The target is a HEPN domain protein from the Microgenomates group.

Target sequence: MSQKEAVKYWIASAQEDWEVAQSLLKSAKYNHALFFLQLALEKLIKAIHVIRKDESPLYVHNLVLLAQKAGIEFSEKELADLKEISSFNVSARYDSYKRDFYKKATRGFAIEWMKCGENLKIKLTNLLKKHGH

Starting binder sequence: EDDLIDAFLSYFTEALDELEGIFALRREARKNGRPNDEGIEGELQAAFNSNLSRARKLLKKMDPDDARFFREIFELKISRALALQ

The predicted pose of the binder on its target:
């Protein structure tokens, strides 16, 4: 697998996850929509990492750490948003956090975080375009 | 039902992480002209098989509409990842 093939894989997989997140939002599965939002952003950051470093990204779901390792500059607000979105991944949630997350993941919460996530996705997509993707 | 979906997504995500880890090992070995680390690759393969099996069992327990939706996503993503070989 070449660098180009790896980047294509991460970008295509990210787009799929974004589309799944939107479908789940429409189906009122808010906590699961937010899970796929996290995955979509994670994979875009991983694509940029492979472009810039020509190496495999870390196998973690911490978007702040992944962004740091990929050399992506984010504002303080964007980093705080990435930290919150990182908590949407099911592997990062304990049973007590999972039940609290079900309560917190209302329609309004999901819509607001999907909008926030879309803005972050646009930034990452623009970086990919700058690299010829 | 949310608990079943969350458990499925956890096993599914771990299975994909392990498969992607195998690709990463193979890519780094090829890039550097080195043999694969067969011990680590074997551990990743065993974990992948285990998590994939657990994810499939949970699909059978889901509400039929949810199972159909997540099975479609699951099979697409596994197939895409395997095509990188």

All structures and changes in binding described here are computed predictions, and none has been confirmed by measurement.

## Step 1: Position 66

The mutation p.Asp66Ala removes a carboxylate in the binder's helix 3 that pairs with target Lys29. It likely gives a poorer binder than the parent sequence, the best design so far. Alanine makes no lasting contact, and binder Asp3 and Asp6 also lose polar links. The salt bridge probably helps anchor this helix.

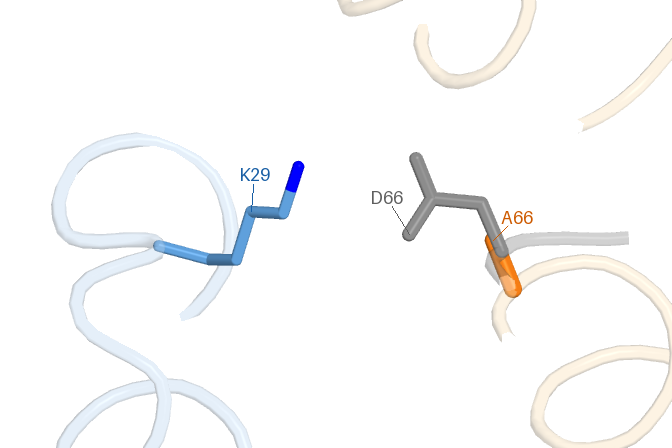
The binder mutation p.Asp66Ala beside target Lys29, with the old side chain gray, the new one orange and the target blue. Throughout, dashed lines are the polar contacts of just the one model drawn; the text counts only contacts that most of the models share.

## Step 2: Positions 3, 66, 80 and 84

This step combines p.Asp3Glu, p.Asp66Gln, p.Arg80Lys and p.Leu84Phe. In helix 1, Asp3 binds target Lys98, Arg99 and Tyr102. In helix 3, Asp66 pairs with target Lys29, Arg80 meets Tyr9 and Glu16, and Leu84 rests on Met1 and Tyr9.

The modelled complex seems more loosely bound. Glu3 and Gln66 form no salt bridges, and Lys80 keeps target Glu16 but leaves Tyr9. Phe84 adds target Glu5, apparently too little to compensate.

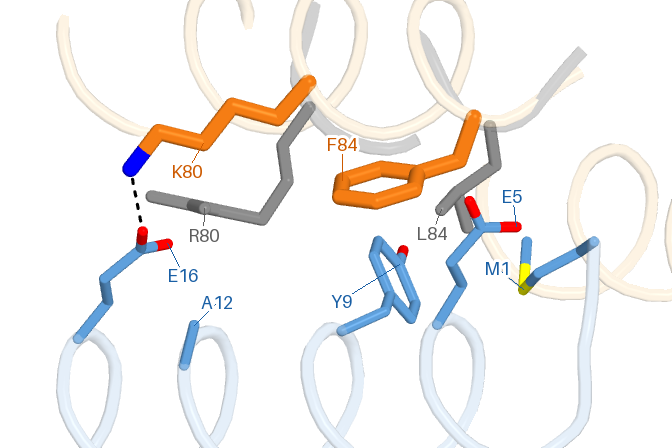
p.Leu84Phe and p.Arg80Lys near target Met1, Glu5, Tyr9 and Glu16.

## Step 3: Position 9

Binder Leu9, in helix 1, lies against target Phe35 and Phe36. If we introduce p.Leu9Thr, we expect steady binding, and the parent sequence stays. Threonine retains Phe36 alone, perhaps through its methyl group, so a smaller side chain can serve here.

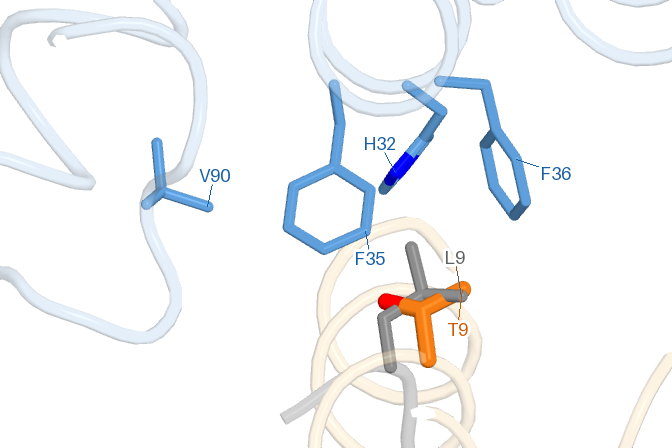
p.Leu9Thr near target His32, Phe35 and Phe36.

## Step 4: Positions 9, 28 and 80

Here p.Leu9Ala accompanies p.Glu28Ile and p.Arg80Ser. Leu9 covers the target's two phenylalanines, Glu28 in helix 1 grazes target Glu55 and Ser56, and Arg80 holds target Tyr9 and Glu16. The predicted outcome for engagement of the target is a large loss. No reliable bound arrangement emerges, possibly because both helices lose a support at once.

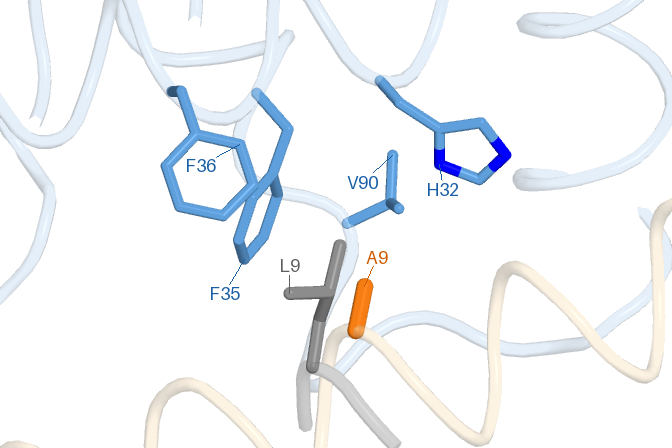
p.Leu9Ala near target His32, Phe35 and Phe36.

## Step 5: Position 84

The mutation p.Leu84Ala shortens the side chain near the end of helix 3 that touches target Met1 and Tyr9. The complex is predicted to form more readily, and this becomes the parent sequence. Alanine still reaches Tyr9. Less bulk may let the helix settle more comfortably, though no new contact explains the gain.

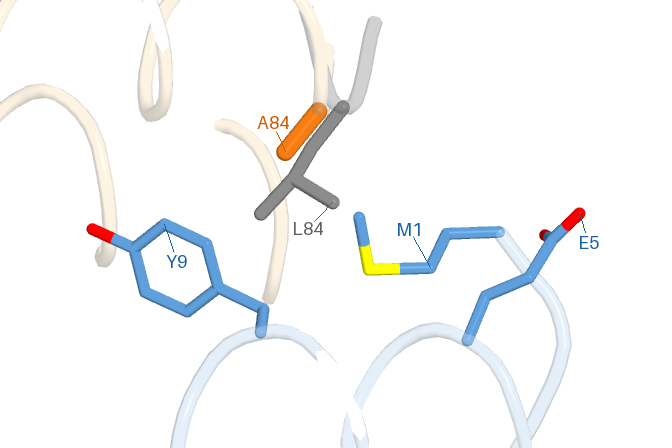
p.Leu84Ala near target Met1, Glu5 and Tyr9.

## Step 6: Positions 2, 21 and 76

The mutations are p.Asp2Asn and p.Gly21Arg in helix 1 and p.Leu76Met in helix 3. Asp2 hydrogen-bonds to target His32 and touches Tyr102, while Gly21 and Leu76 have no stable partner in the parent sequence.

The result is likely a better binder, and all three are carried forward. Asn2 keeps only Tyr102, but Arg21 now lies on target Tyr59 and Met76 on target Glu16. The longer side chains may widen the interface, although their contributions cannot be separated.

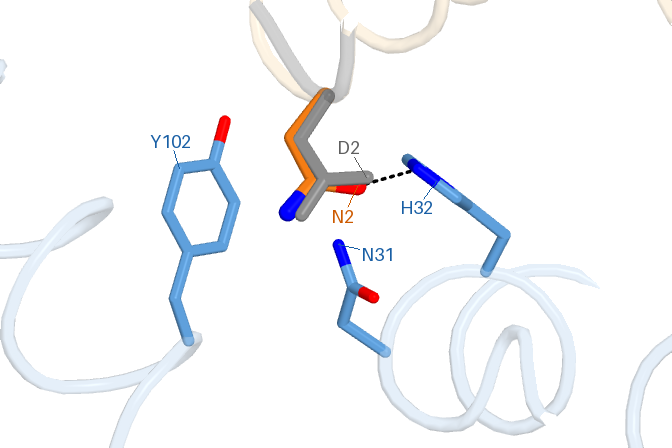
p.Asp2Asn near target Asn31, His32 and Tyr102.

## Step 7: Positions 7, 10, 12 and 69

Helix 1 receives p.Ala7Val, p.Ser10Pro and p.Phe12Trp, and helix 3 receives p.Phe69Met. Ala7 has no regular partner, Ser10 and Phe12 brush target Ser91 and Phe36 respectively, and Phe69 spans target Val20, Ser23 and Leu24.

In the prediction, the complex seems more loosely bound. Pro10 gains target Ala92 and Trp12 presses on Phe36, but Met69 retains only Leu24. Reduced coverage or a helix strained by proline could be responsible.

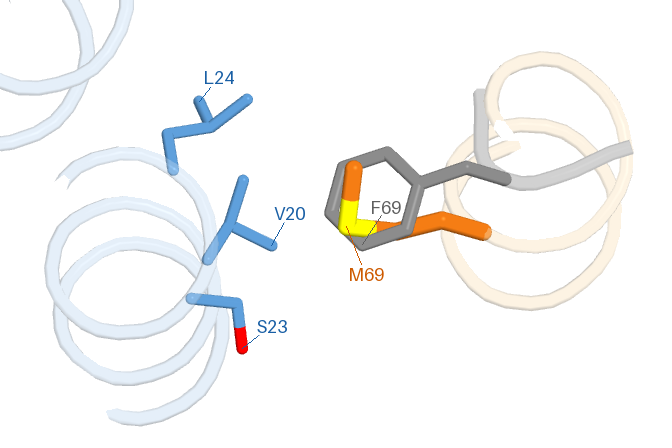
p.Phe69Met near target Val20, Ser23 and Leu24.

## Step 8: Positions 9, 21 and 76

Leu9 contacts target Phe35 and Phe36, Arg21 contacts Tyr59, and Met76 contacts Glu16. If we introduce p.Leu9Pro, p.Arg21Ile and p.Met76Tyr, we expect much looser binding. The binder finds no dependable placement. Proline lacks the amide hydrogen needed within a helix, making it a plausible but unproven cause.

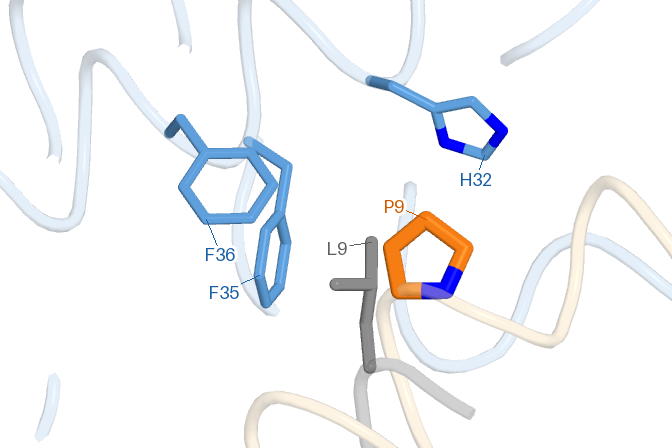
p.Leu9Pro near target His32, Phe35 and Phe36.

## Step 9: Positions 2, 9, 16 and 81

This step joins p.Asn2Ala, p.Leu9Gln, p.Leu16Phe and p.Ala81Val. Asn2 touches target Tyr102 and Leu9 the phenylalanine pair. Leu16 in helix 1 has no persistent contact, and Ala81 in helix 3 sits on target Tyr9.

The computed outcome for engagement is a large loss. Ala2 leaves Tyr102, Phe16 finds no partner, and Val81 stays on Tyr9. Gln9 keeps both phenylalanines and hydrogen-bonds to target His32. Burying its polar amide may be costly, but the contacts alone do not explain so large a drop.

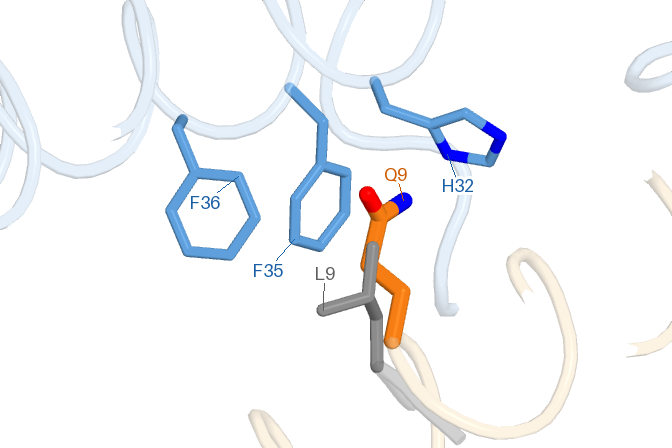
p.Leu9Gln near target His32, Phe35 and Phe36.

## Step 10: Positions 76, 81 and 84

In helix 3, Met76, Ala81 and Ala84 touch target Glu16, Tyr9 and Met1 respectively. Upon p.Met76Asn, p.Ala81Pro and p.Ala84Arg, the complex is predicted to form less readily. Arg84 gains a salt bridge with target Glu5, but Asn76 loses contact and Pro81 only skims Tyr9. Binder Glu20 and Phe23 also lose packing against that tyrosine, suggesting a disturbed fit around its ring.

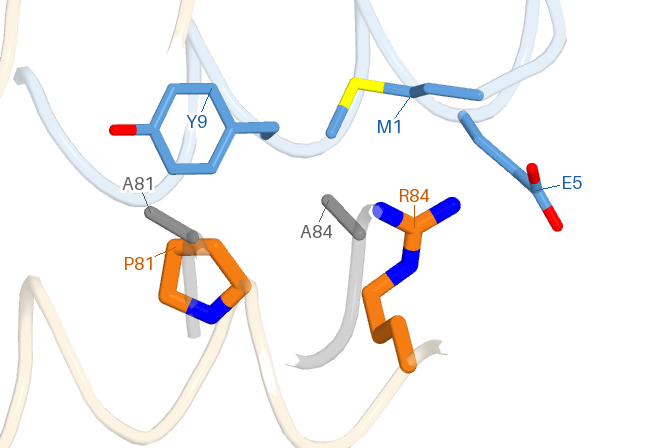
p.Ala84Arg and p.Ala81Pro near target Met1, Glu5 and Tyr9, with the old binder laid onto the new pose.

## Step 11: Position 2

The mutation p.Asn2Phe replaces an amide resting on target Tyr102 with an aromatic ring. Predicted binding is likely on par with the parent sequence, which is retained. Phenylalanine touches the same tyrosine, so this end of helix 1 appears to accept either chemistry.

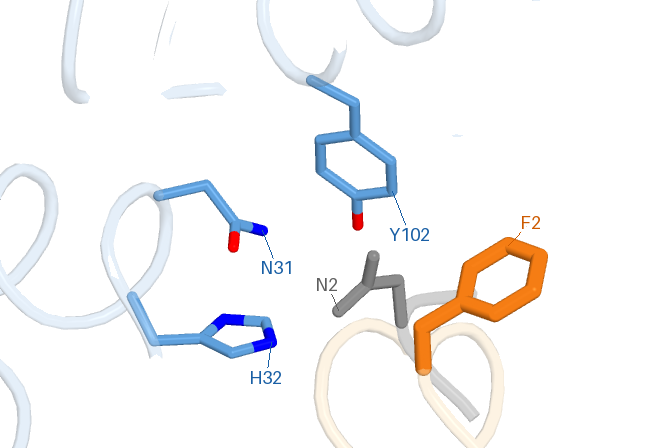
p.Asn2Phe near target Asn31, His32 and Tyr102.

## Step 12: Positions 12, 16, 24 and 30

Helix 1 takes p.Phe12Met, p.Leu16Glu, p.Ala24Gly and p.Arg30Gln. Phe12 grazes target Phe36, Leu16 lacks a steady partner, Ala24 brushes target Ser56 and Tyr59, and Arg30 hydrogen-bonds to the backbone of target Met1.

The modelled complex seems more tightly bound, and all four enter the parent sequence. Met12 settles on Phe36, and binder Glu16 forms a salt bridge with target Lys43. Gly24 and Gln30 make only faint contact. Flexible packing and the new charge pair may outweigh the lost Met1 bond and the links binder Lys77 gives up with target Ser13 and Glu16.

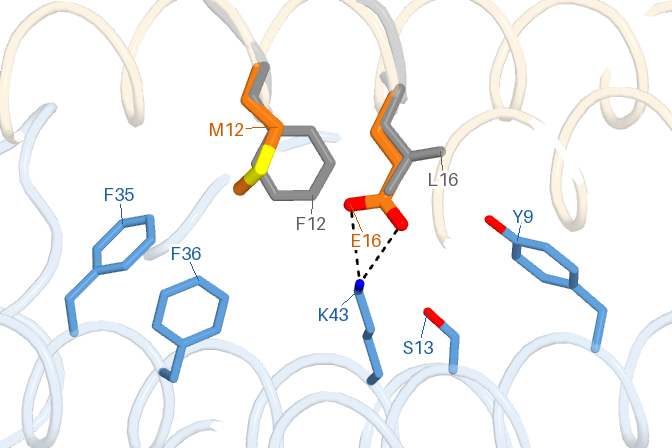
p.Leu16Glu and p.Phe12Met near target Tyr9, Ser13, Phe36 and Lys43.

## Step 13: Positions 28, 31 and 70

Glu28 skims the target loop from Asp54 to Ser56, Lys31 in helix 1 pairs with target Asp54, and Phe70 in helix 3 grazes target Leu24 and Phe36. If we introduce p.Glu28Asp, p.Lys31Arg and p.Phe70Tyr, we expect steady binding, so none is kept. Asp28 hydrogen-bonds to Ser56, Arg31 preserves the salt bridge, and Tyr70 lies on Phe36. These conservative changes add contacts without evident benefit.

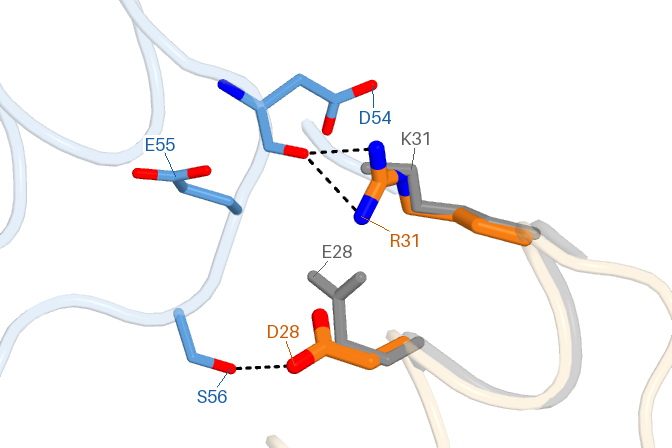
p.Lys31Arg and p.Glu28Asp near target Asp54, Glu55 and Ser56.

## Step 14: Positions 20, 34 and 76

The mutations are p.Glu20Asn, p.Arg34Leu and p.Met76Ala. Glu20 in helix 1 hydrogen-bonds to target Tyr9 and lies against Trp10, the loop residue Arg34 has no stable partner, and Met76 touches target Glu16.

The predicted outcome for engagement is essentially no change, leaving the parent sequence in place. Asn20 retains both aromatic partners and adds a backbone hydrogen bond with target Tyr59. Leu34 remains unengaged and Ala76 hardly reaches Glu16. Neither the charge at 20 nor the methionine appears essential.

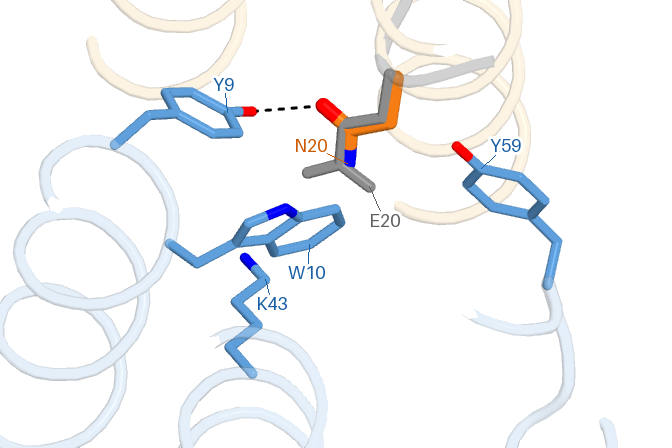
p.Glu20Asn near target Tyr9, Trp10 and Tyr59.

## Step 15: Position 3

Asp3 pairs with target Arg99 and hydrogen-bonds to Tyr102. Upon p.Asp3Glu alone, the complex is predicted to form about as readily, and the mutation is not adopted. The longer side chain loses both bonds and only brushes Tyr102. Those bonds may be worth little, which suggests that the other mutations account for the loss in step 2.

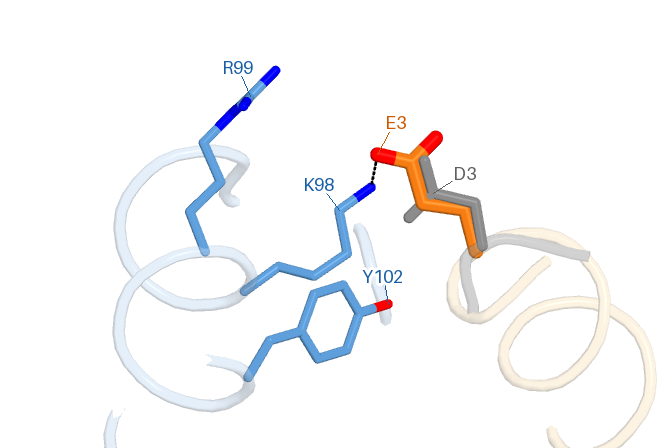
p.Asp3Glu near target Lys98, Arg99 and Tyr102.

## Step 16: Positions 16, 27 and 81

This step combines p.Glu16Gln, p.Arg27Phe and p.Ala81Ile. Binder Glu16 pairs with target Lys43, and Ala81 touches target Tyr9. Arg27 in helix 1 lies along the target's first three residues, bonding to the Met1 backbone and pairing with Asp54.

The result is likely a poorer binder than the parent sequence. Gln16 hydrogen-bonds to target Tyr9, Ser13 and Lys43, and Phe27 spreads onto target Val50 and Glu55, but both original salt bridges disappear. Ile81 leaves Tyr9. Either the lost charges or the bulk at 81 could explain the decline.

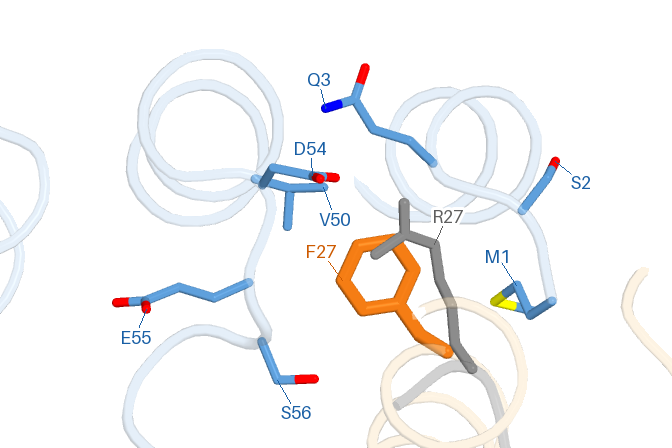
p.Arg27Phe near target Met1, Ser2, Gln3, Val50, Asp54 and Glu55.

## Step 17: Position 81

The mutation p.Ala81Met lengthens the small side chain facing target Tyr9. The modelled complex seems more loosely bound. Methionine scarcely meets the ring, binder Glu20 loses its hydrogen bond to it, and binder Phe23 leaves target Tyr9 and Trp10. The site probably has little spare room, consistent with the losses accompanying valine, proline and isoleucine here.

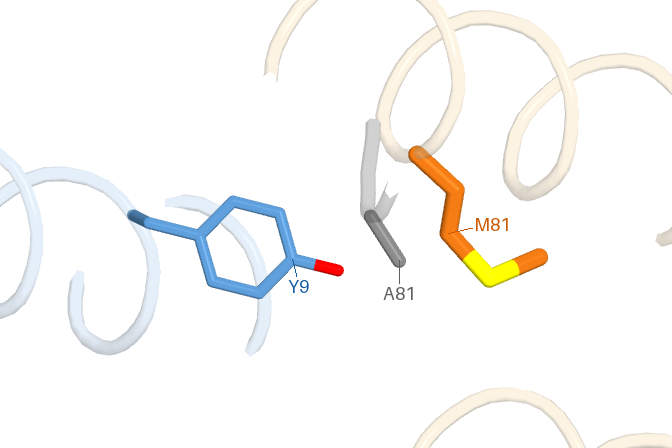
p.Ala81Met beside target Tyr9.

## The resulting design

The best design is the parent sequence from step 12, carrying the mutations of steps 5, 6 and 12. It is predicted to bind far better than the starting binder, with a confidently modelled interface.

Final binder sequence: ENDLIDAFLSYMTEAEDELERIFGLRREAQKNGRPNDEGIEGELQAAFNSNLSRARKLLKKMDPDDARFFREIFEMKISRALAAQ

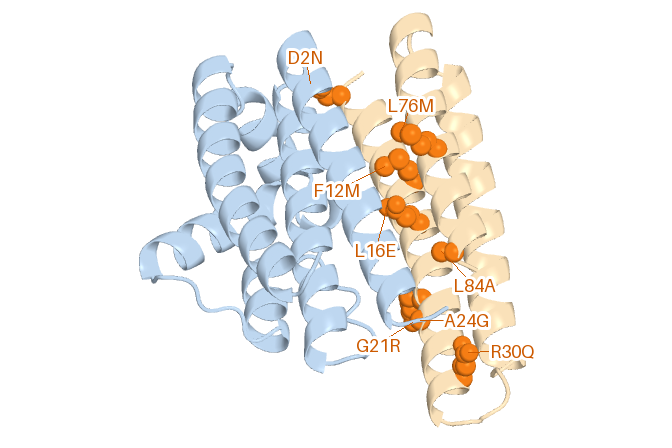
The final complex, with the target pale blue, the binder pale orange and side chains that differ from the start as orange spheres.

The predictions favor two helices that combine nonpolar packing with complementary charges. Around target Tyr9 and Trp10, they favor alanine at binder positions 81 and 84, with Phe23 and a hydrogen-bonding side chain at 20 alongside. Binder Leu9, Met12 and Ile73 cover the patch around target Phe36, with threonine tolerated at 9, while Phe69 rests on target Leu24. Binder Asp6 hydrogen-bonds to target His32 and Tyr102, though it was never varied.

The favored charges are acids at binder 66 and 16, facing target Lys29 and Lys43, and bases at 27 and 31, facing target Asp54, and at 80, facing target Glu16. Only the Asp66 pair was tested alone. Positions 2 and 3 are more forgiving. The predictions argue against bulk at 81 and 84, proline within the helices, and giving up several salt bridges at once, even in exchange for additional contacts.